Tuning an antibody against an Opitutae AIG2-like protein

This site asks an antibody to solve several chemical problems at once. An alanine-rich helix offers low, nonpolar relief beside charged side chains, while the neighbouring loop and strands mix hydrophobic groups with exposed backbone. A binder has to cover the nonpolar surface without stranding polar groups away from water or a partner.

The target is a gamma-glutamylcyclotransferase AIG2-like domain-containing protein from Opitutae, and its sequence, possibly a single domain, is: MSVSRSQYLFAYGTLRTEEIESGLHGPKRLSTSAAKAPGRLYILKEGYPILLIEPGNHIATASHKWESDWEKACAKLAAGAFRFTSQPSIEGELIEIPWERGVFDRPDSWEGFSIGSNSVYQRMAVPVLRADGVILPAWAYGCTKIPDLAIPFDGNRWIRPEGL

The starting antibody Fv is: VH: QVQLVQSGAEVKKPGASVKVSCKASGYTFTIFFMHWVRQAPGQGLEWMGWIDSDDGETNYAQKFQGRVTMTRDTSISTAYMELSRLRSDDTAVYYCARLTGFADKSTINLDDYWGQGTLVTVSS VL: DIQMTQSPSSLSASVGDRVTITCRASQSIYGFFNWYQQKPGKAPKLLIYAISNLQSGVPSRFSGSGSGTDFTLTISSLQPEDFATYYCQQGFDGVWTFGQGTKVEIK

The two are predicted to dock like this:
């Protein structure tokens, strides 16, 4: 049986369905599920959240070879080459997106990410626990090193601050 | 077409080491992991470990920790498994395999590929 | 390492029989669970991946089910070519484990 190809984005901040930015800057979405990611949230001085990704959970890096990037993430997941050192707790959405070139152009631009840049947000693949208990690879905009002046977020779900 | 071609059969004495090679073709070697699985005569499958062909990261079954070393040479798309301090119960067919089963039915399923197997006989 | 307990270790059956093989993991492994078929002198063949998905070319008489720690392979009507050894396999947490195997023999 042939199955249509998809890939996934984990959205924990402004790209969640409830946020206005999802319609303006988000990718085309085929479906959305509640999900949790491992890691920790920090708040940037502007009030936006960033996910700190542990090295063992950085299962792929976005590059110009977008098909190979996703295949690598899937291979790492299938081998079990990731680390749930604690229960995934960061709340967000797993967004199913089409298997197409350029599907990340809008959200990349919104997050200030380009391939090879030193941007605060980097697009990296991570393991994500979907609400039905299935672990999937998903792209996420996060970091591997705490950004300057970022402060820890006390909680598992980002709440948009007043006036943002 | 994906192929995994292993080195030939070996006969070894107890205490020796064996190094089995597995040359891959037909796919981008560095995207996938290489697994090593052995099977003693009349026995079940025994997973030995994997290597990430990209960065060389390995993970071994506890039983083989300290005796097995898995390596690769990306310039010739070849993976290696070396088992040291051989004993008679290491007599088995050793397979390399590219194994890609996914945890989720909605993602792309890539086929598994197995090498032809390498018989290693350990006898005094 | 996560233990995989497969049952039964062998069974005898006739063509047309419904055959059920079970496998239990020592902890939750989510969907990192596969079934393999192996015939004598051959490398193993992936039969079912991610609990219940048939690999390409696998007949619909094979099915897989389960969740968490308990998994089942079912052959709804056994055929002559199905006499083989079947292995469950888990790949969660980066250390893979095969079950002990179930040999399905002609009665």
């Amino acid at each position: 049986m042939s199955v249509s190809r998809s890939q996934y984005l984990f959205a924990y901040g402004t790209l969640r369905t409830e946020e206005i930015e999802s319609g303006l800057h988000g990718p085309k979405r085929l479906s959305t599920s509640a999900a949790k990611a491992p890691g920790r949230l920090y708040i940037l001085k502007e009030g936006y959240p960033i996910l700190l990704i542990e090295p063992g959970n950085h299962i792929a890096t976005a590059s110009h070879k977008w098909e190979s990037d996703w295949e690598k993430a899937c291979a790492k997941l299938a081998a079990g080459a990731f680390r749930f050192t604690s229960q995934p707790s960061i709340e967000g959405e797993l967004i199913e997106i089409p298997w197409e070139r350029g599907v990340f152009d809008r959200p990349d631009s919104w997050e200030g990410f380009s391939i090879g840049s030193n941007s605060v947000y980097q697009r990296m693949a991570v393991p994500v626990l979907r609400a039905d208990g299935v672990i999937l690879p998903a792209w996420a905009y996060g970091c591997t090193k705490i950004p300057d002046l970022a402060i820890p977020f006390d909680g598992n779900r980002w709440i948009r601050p007043e006036g943002l | 077409q994906v192929q995994l071609v292993q080195s030939g059969a070996e006969v070894k004495k107890p205490g020796a080491s064996v190094k089995v090679s597995c040359k891959a073709s037909g796919y981008t070697f560095t995207i996938f992991f290489m697994h090593w699985v052995r099977q003693a005569p009349g026995q079940g499958l025994e997973w030995m470990g994997w290597i990430d062909s990209d960065d060389g990261e390995t993970n071994y079954a506890q039983k083989f920790q300290g005796r097995v070393t898995m390596t690769r040479d990306t310039s010739i798309s070849t993976a290696y498994m070396e088992l040291s301090r051989l004993r008679s119960d290491d007599t088995a067919v050793y397979y390399c395999a590219r194994l890609t089963g996914f945890a989720d039915k909605s993602t792309i399923n890539l086929d598994d590929y197995w090498g032809q197997g390498t018989l290693v006989t350990v006898s005094s | 390492d996560i233990q995989m307990t497969q049952s039964p270790s062998s069974l005898s059956a006739s063509v047309g029989d419904r055959v059920t093989i079970t496998c239990r993991a020592s902890q939750s492994i989510y969907g990192f669970f596969n079934w393999y078929q192996q015939k004598p002198g051959k490398a193993p063949k992936l039969l079912i991946y991610a609990i219940s998905n048939l690999q390409s070319g696998v007949p619909s008489r094979f099915s897989g089910s389960g969740s968490g720690t308990d998994f089942t392979l079912t052959i709804s009507s056994l055929q002559p070519e199905d006499f083989a050894t079947y292995y469950c396999q888990q790949g969660f947490d980066g250390v893979w484990t095969f079950g002990q195997g179930t040999k399905v023999e002609i009665k």

All structures and all gains, losses and ties here are computational estimates, not measurements. Numbering runs sequentially along each chain instead of following an antibody scheme. Each variant is built on and compared with the parent sequence, the best design up to that point.

The first variant combines heavy-chain T100→P with light-chain Y30→M. The threonine, in CDR-H3, grazes target A78, while the tyrosine, in CDR-L1, rests on target L129 and I135. Predicted affinity for the target worsens sharply. No reliable bound arrangement emerges, so contacts cannot explain the loss. Proline may distort the heavy-chain loop, or methionine may be a poor stand-in for a flat ring.

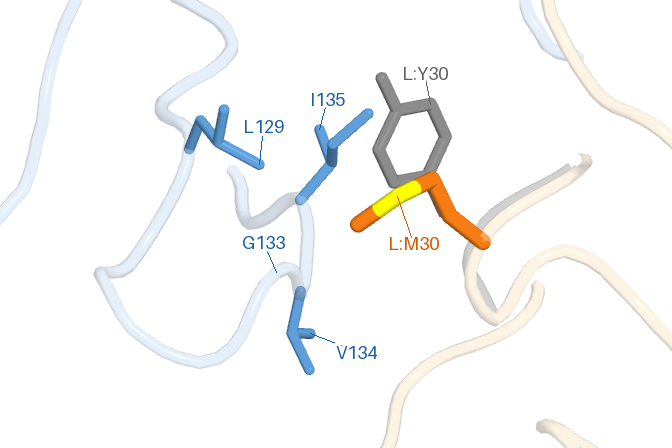
Light-chain Y30→M is overlaid on the earlier pose near target L129, G133, V134 and I135, with the old side chain gray, the new one orange and the target blue. Only one of the repeated predictions is pictured each time, with dashes for its possible hydrogen bonds; the discussion ignores those that don't recur across predictions.

Heavy-chain F32→V/F102→M replaces two rings: one in CDR-H1 that skims target A75, and one in CDR-H3 that lies against target C74 and A78. The modelled interaction loses much of its strength against the parent sequence. The complex is again too uncertain to interpret, and either substitution could be responsible.

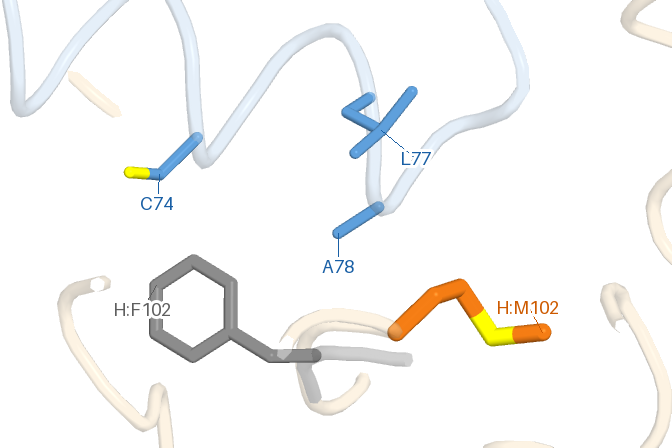
Heavy-chain F102→M is shown with target C74, L77 and A78.

Next, heavy-chain D104→S joins light-chain Y30→H. The CDR-H3 aspartate forms a salt bridge with target R130 and touches target L136, and the tyrosine covers target L129 and I135. Bearing these substitutions, the binder is predicted to bind far less strongly. It adopts a different pose, with the serine hydrogen-bonded to the backbone of target S109 and W110 and the histidine against target D105. Giving up a charge pair and a nonpolar contact together may leave too little to hold the original placement.

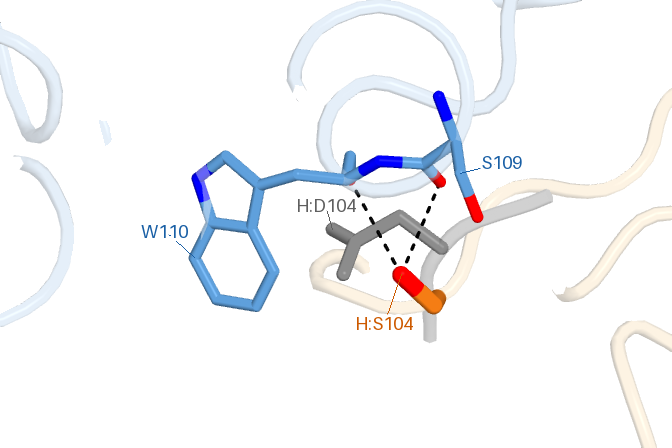
Heavy-chain D104→S appears by target S109 and W110, with the old binder overlaid on the new pose.

Heavy-chain F102→L and light-chain W96→H both face the target helix. The phenylalanine contacts target C74 and A78, and the CDR-L3 tryptophan sits against target A79, hydrogen-bonding to its backbone. In silico, affinity improves over the parent sequence, and both substitutions are carried forward. Leucine retains the old contacts and adds target L77, histidine preserves the backbone bond with a smaller ring, and heavy-chain I108 now meets target E71. Smaller side chains may let the helix seat more closely, although neither substitution can be credited alone.

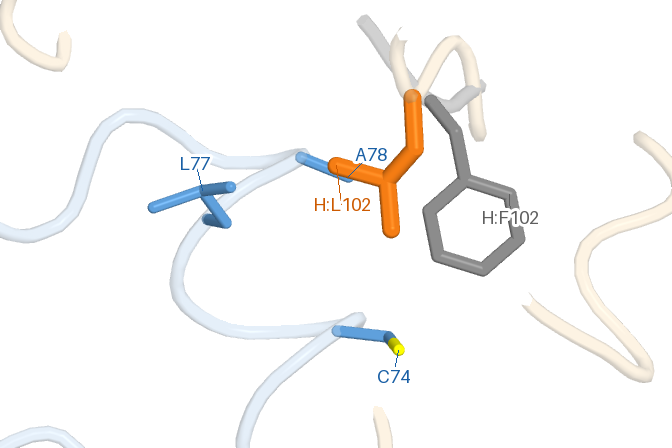
Heavy-chain F102→L is shown beside target C74, L77 and A78.

In this parent sequence, heavy-chain I108 in CDR-H3 touches target W70, E71 and W99, and light-chain Y30 supplements its packing with a main-chain hydrogen bond to target I135. Expected affinity after heavy-chain I108→Q and light-chain Y30→F stands far below that of the parent sequence. The binder cannot be placed with confidence. Glutamine may be too polar for a position near tryptophans, but the missing tyrosine hydroxyl could also matter.

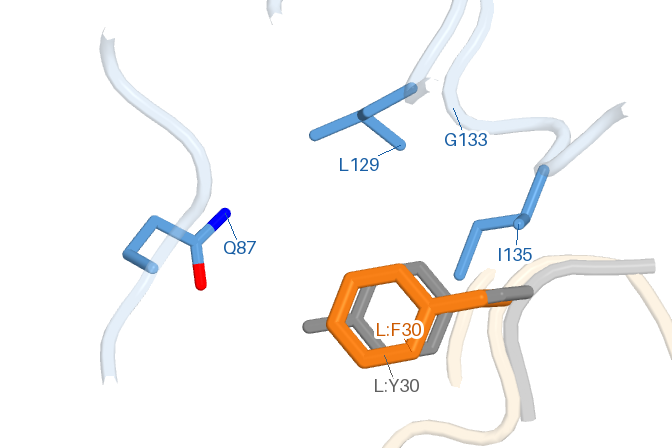
Light-chain Y30→F is shown with target Q87, L129, G133 and I135.

Heavy-chain L102→I/L110→V makes two conservative changes in CDR-H3. The first leucine spans target C74, L77 and A78, and the second touches target C74. Computed affinity worsens greatly. Isoleucine only brushes target A78, and valine has no lasting target contact. Both branch closer to the backbone than leucine does, which suggests that shape and reach matter here beyond hydrophobicity alone.

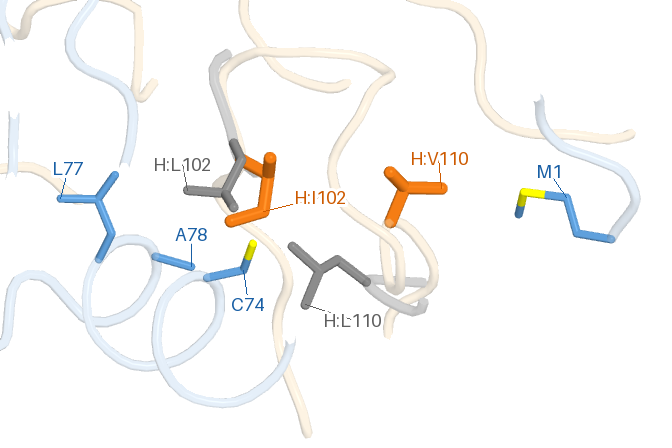
Heavy-chain L102→I/L110→V is shown with target M1, C74, L77 and A78.

Another variant carries heavy-chain S106→G/L110→N and light-chain Y30→L. The CDR-H3 serine hydrogen-bonds to target Y8, the outgoing leucine meets target C74, and the tyrosine lies over target L129 and I135. The predicted interaction is much weaker than that of the parent sequence, and it yields no dependable pose. A looser loop, a polar group on a nonpolar patch and a missing ring are all plausible causes.

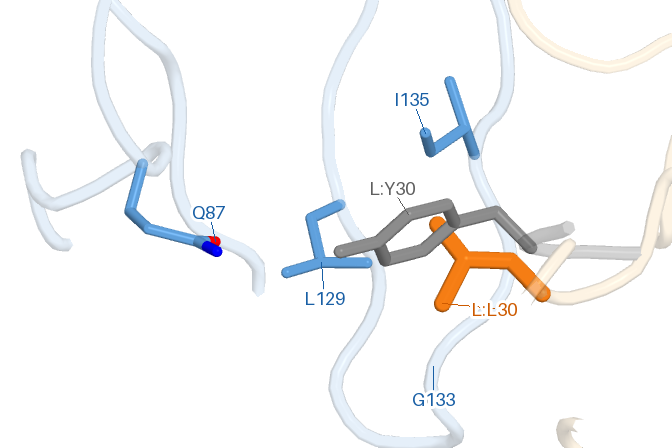
Light-chain Y30→L is overlaid on the earlier pose near target Q87, L129, G133 and I135.

Heavy-chain I31→T comes with light-chain G94→D. The CDR-H1 isoleucine lies along target S68, E71 and K72, and the CDR-L3 glycine pairs its backbone with that of target G80. With these substitutions, the binder is expected to bind much less strongly. Threonine keeps only target E71, while aspartate preserves the backbone bond. Heavy-chain D52 gains a salt bridge to target K72 and light-chain F92 reaches target F84, so new contacts need not mean a better design. Lost helix packing, or the cost of replacing a flexible glycine, probably outweighs them.

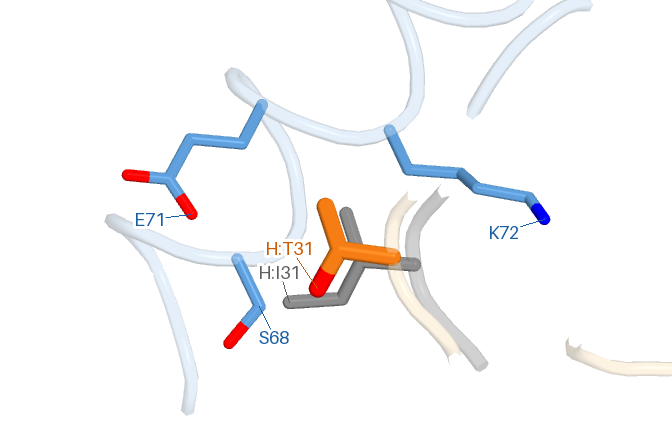
Heavy-chain I31→T is shown beside target S68, E71 and K72.

Heavy-chain N109→D and light-chain G94→L alter a CDR-H3 residue that lightly touches target R5 and the glycine bonded to target G80. In silico, affinity declines relative to the parent sequence. The aspartate finds no stable partner on the target. Leucine loses the backbone bond and makes only glancing contact with target A79, G80, A81 and R83, perhaps because its bulk holds the main chains apart.

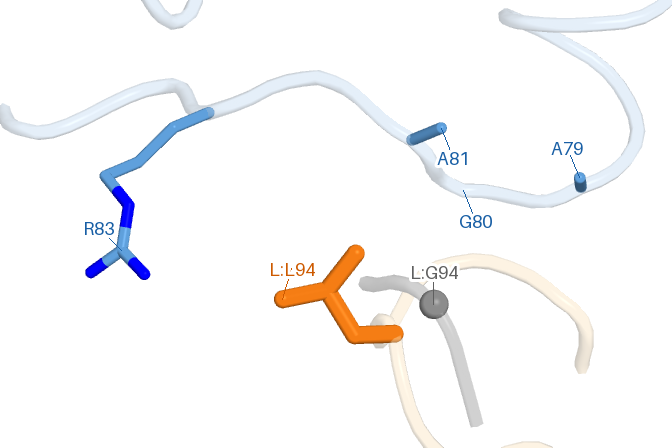
Light-chain G94→L is shown with target A79, G80, A81 and R83.

Heavy-chain G101→F/L102→D is paired with light-chain Y30→T. The glycine scarcely reaches target A78, the leucine covers target C74, L77 and A78, and the tyrosine meets target L129 and I135. Predicted affinity stands far below that of the parent sequence. Phenylalanine takes over target C74 and A78, aspartate disengages, and threonine touches target F84 and L129. Salt bridges form from heavy-chain D52 to target K72 and from light-chain D93 to target R83, but other binder residues lose packing against target S68, A75 and F82. A carboxylate probably suits this nonpolar part of the helix poorly, though it is only one of three changes.

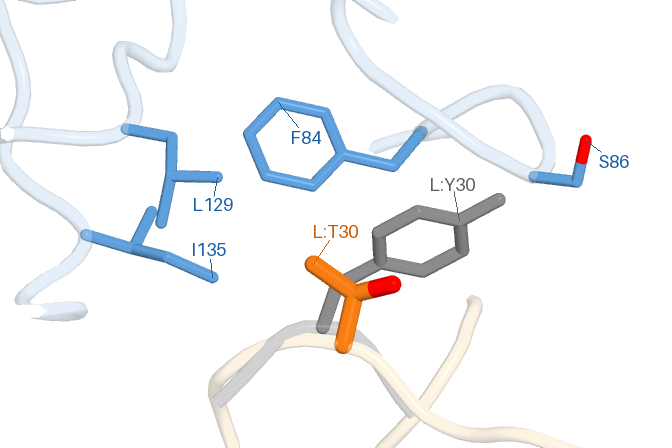
Light-chain Y30→T appears with target F84, S86, L129 and I135, with the old binder overlaid on the new pose.

Heavy-chain F32→Y/T107→L changes a ring that rests on target A75 and a CDR-H3 threonine that just reaches target W70 and C74. Modelled affinity improves, and both substitutions enter the parent sequence. The tyrosine hydrogen-bonds to target E71, and the leucine nestles among target Y8, W70, C74, L136 and P137. Heavy-chain D52 also pairs with target K72, and light-chain F92 meets target I135. Both changes may help, one by offering an acid a hydrogen-bond donor and the other by filling nonpolar space between helix and strands.

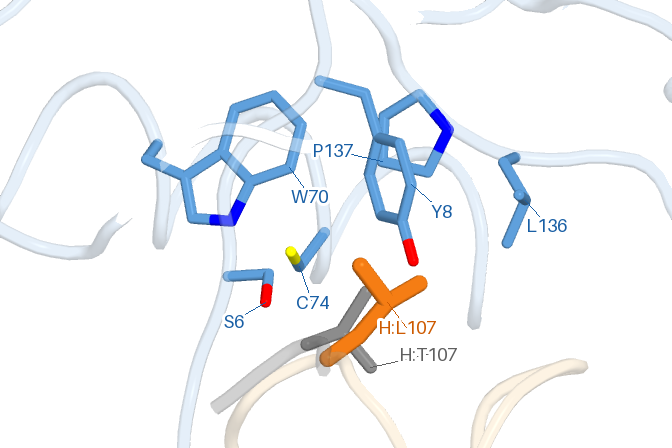
Heavy-chain T107→L is shown among target S6, Y8, W70, C74, L136 and P137.

Heavy-chain L99→F and light-chain G31→N/D93→N involve CDR-H3, CDR-L1 and CDR-L3, respectively. The leucine grazes target A78, the glycine has no persistent target contact, and the aspartate skims target G80. The computed interaction gains strength over the parent sequence, and all three are kept. Light-chain N31 lies against target V134 and hydrogen-bonds to the backbone of target I135, while the other two new residues touch the target only faintly. Heavy-chain I31 picks up target K72, heavy-chain D52 loses its bridge to that lysine, and heavy-chain L107 leaves target C74. The new bond to the strand is an attractive explanation, but no variant isolates it.

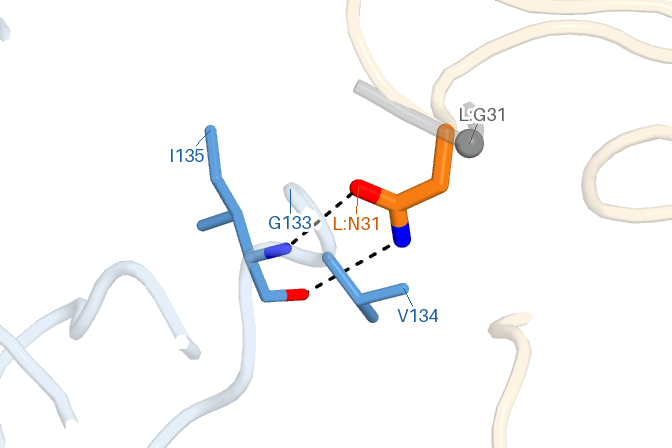
Light-chain G31→N is shown beside target G133, V134 and I135.

Heavy-chain F33→L and light-chain F32→L replace a CDR-H1 ring over target A75, K76, A79 and A81 and a CDR-L1 ring against target L77, F82 and I135. Bearing both, the binder is predicted to bind with roughly unchanged strength, so the parent sequence stays. Heavy-chain L33 keeps only target A79, and light-chain L32 meets target A78 and F82. Heavy-chain L102 loses target C74 and A78, but heavy-chain L107 and L110 take up the cysteine, and heavy-chain D52 bridges to target K76. This reshuffling may offset the loss of the rings.

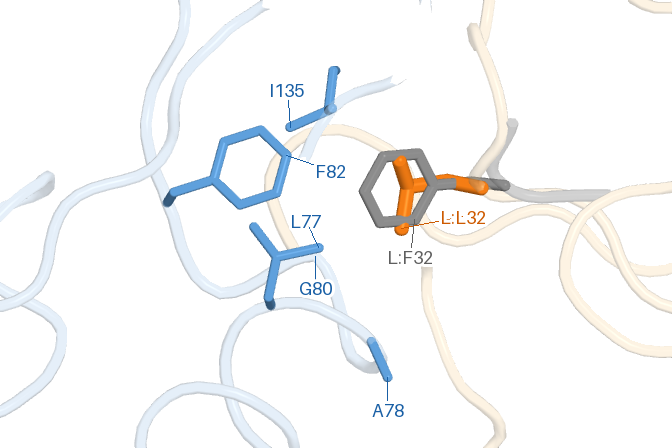
Light-chain F32→L is shown with target L77, A78, G80, F82 and I135.

Light-chain F32→W enlarges that same CDR-L1 ring, alongside heavy-chain D104→T. The aspartate currently bridges to target R130, hydrogen-bonds to target Y8 and touches target L136. In silico, affinity declines steeply relative to the parent sequence. Tryptophan keeps the ring's contacts and adds target G80 and a bond to the backbone of target L77, whereas threonine retains only target L136. Losing the aspartate's polar interactions seems the likelier cause, though crowding by tryptophan cannot be excluded.

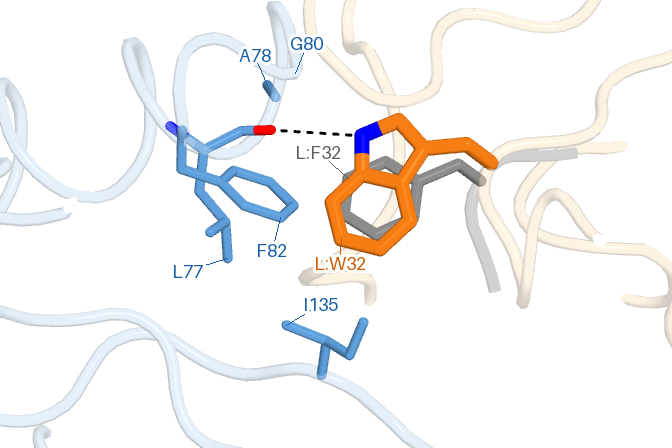
Light-chain F32→W is shown with target L77, A78, G80, F82 and I135.

Heavy-chain D52→K/I108→D accompanies light-chain N31→W. The CDR-H2 aspartate brushes target K76, the isoleucine contacts target R5 and E71, and the asparagine engages target V134 and I135. Expected affinity stands far below that of the parent sequence. Without a trustworthy pose, the reasons are conjecture: lysine near lysine and aspartate near glutamate could repel, and tryptophan may not fit beside the strand.

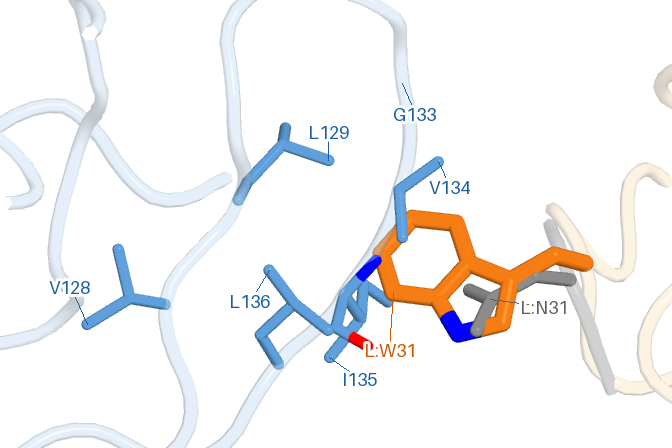
Light-chain N31→W is overlaid on the earlier pose near target V128, L129 and G133 through L136.

Heavy-chain K105→R/S106→D changes adjacent CDR-H3 residues. The lysine grazes target S4, and the serine bonds to target Y8 and, backbone to backbone, to target S6. Predicted affinity is about maintained, and the parent sequence is retained. Arginine makes no enduring target contact. Aspartate keeps the backbone bond, loses the bond to target Y8 and sits near the like charge of target E96. The contacts do not explain why this costs so little.

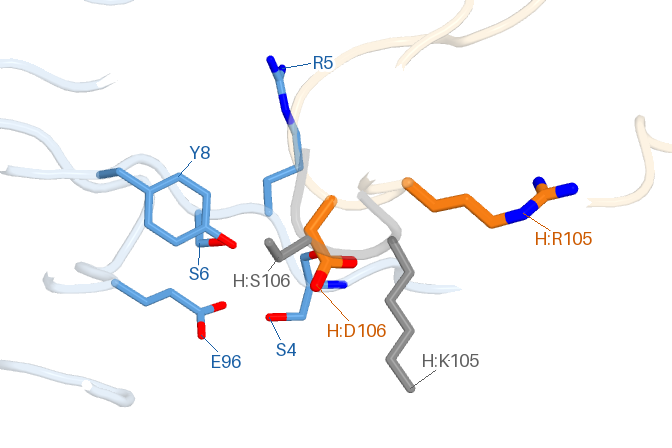
Heavy-chain K105→R/S106→D is shown with target S4, R5, S6, Y8 and E96.

The best design overall carries heavy-chain F32→Y/L99→F/F102→L/T107→L and light-chain G31→N/D93→N/W96→H. It is predicted to bind far better than the starting antibody, with a confidently modelled interface.

Its sequence is: VH: QVQLVQSGAEVKKPGASVKVSCKASGYTFTIYFMHWVRQAPGQGLEWMGWIDSDDGETNYAQKFQGRVTMTRDTSISTAYMELSRLRSDDTAVYYCARFTGLADKSLINLDDYWGQGTLVTVSS VL: DIQMTQSPSSLSASVGDRVTITCRASQSIYNFFNWYQQKPGKAPKLLIYAISNLQSGVPSRFSGSGSGTDFTLTISSLQPEDFATYYCQQGFNGVHTFGQGTKVEIK

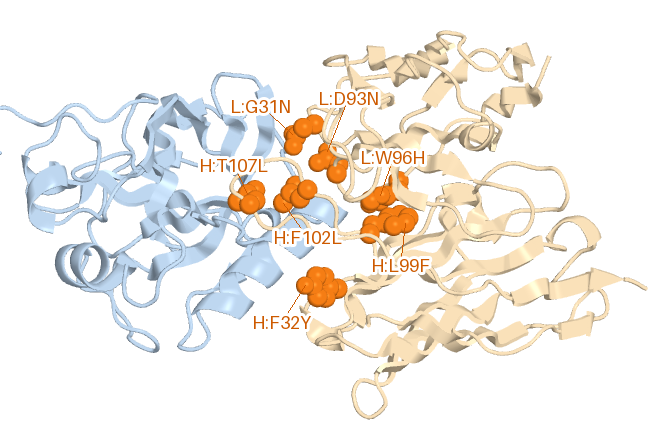
The whole final complex shows the target in pale blue and the binder in pale orange, with side chains that differ from the start as orange spheres.

Against this target, the predictions favor nonpolar side chains of the proper shape along the helix: heavy-chain L102 on target C74, L77 and A78, heavy-chain L107 between target Y8, W70 and P137, and isoleucines at heavy-chain 31 and 108. Light-chain Y30, F32 and F92 cover the patch around target F82, L129 and I135. Every variant replacing that tyrosine fares far worse, although always alongside other substitutions. The rings at heavy-chain 33 and light-chain 32 appear more negotiable, since leucines are tolerated there together.

The predictions also favor polar groups with definite partners: heavy-chain D104 with target R130 and Y8, heavy-chain Y32 with target E71, and light-chain N31, G94 and H96 with the backbone of target I135, G80 and A79. Heavy-chain S106 pairs with the backbone of target S6, and heavy-chain D54 bridges to target K72. With the caution that no substitution is tested alone, the predictions argue against polar residues at heavy-chain 31 and 108, charge or early branching at heavy-chain 102, removing the acid at heavy-chain 104, and adding a side chain at light-chain 94.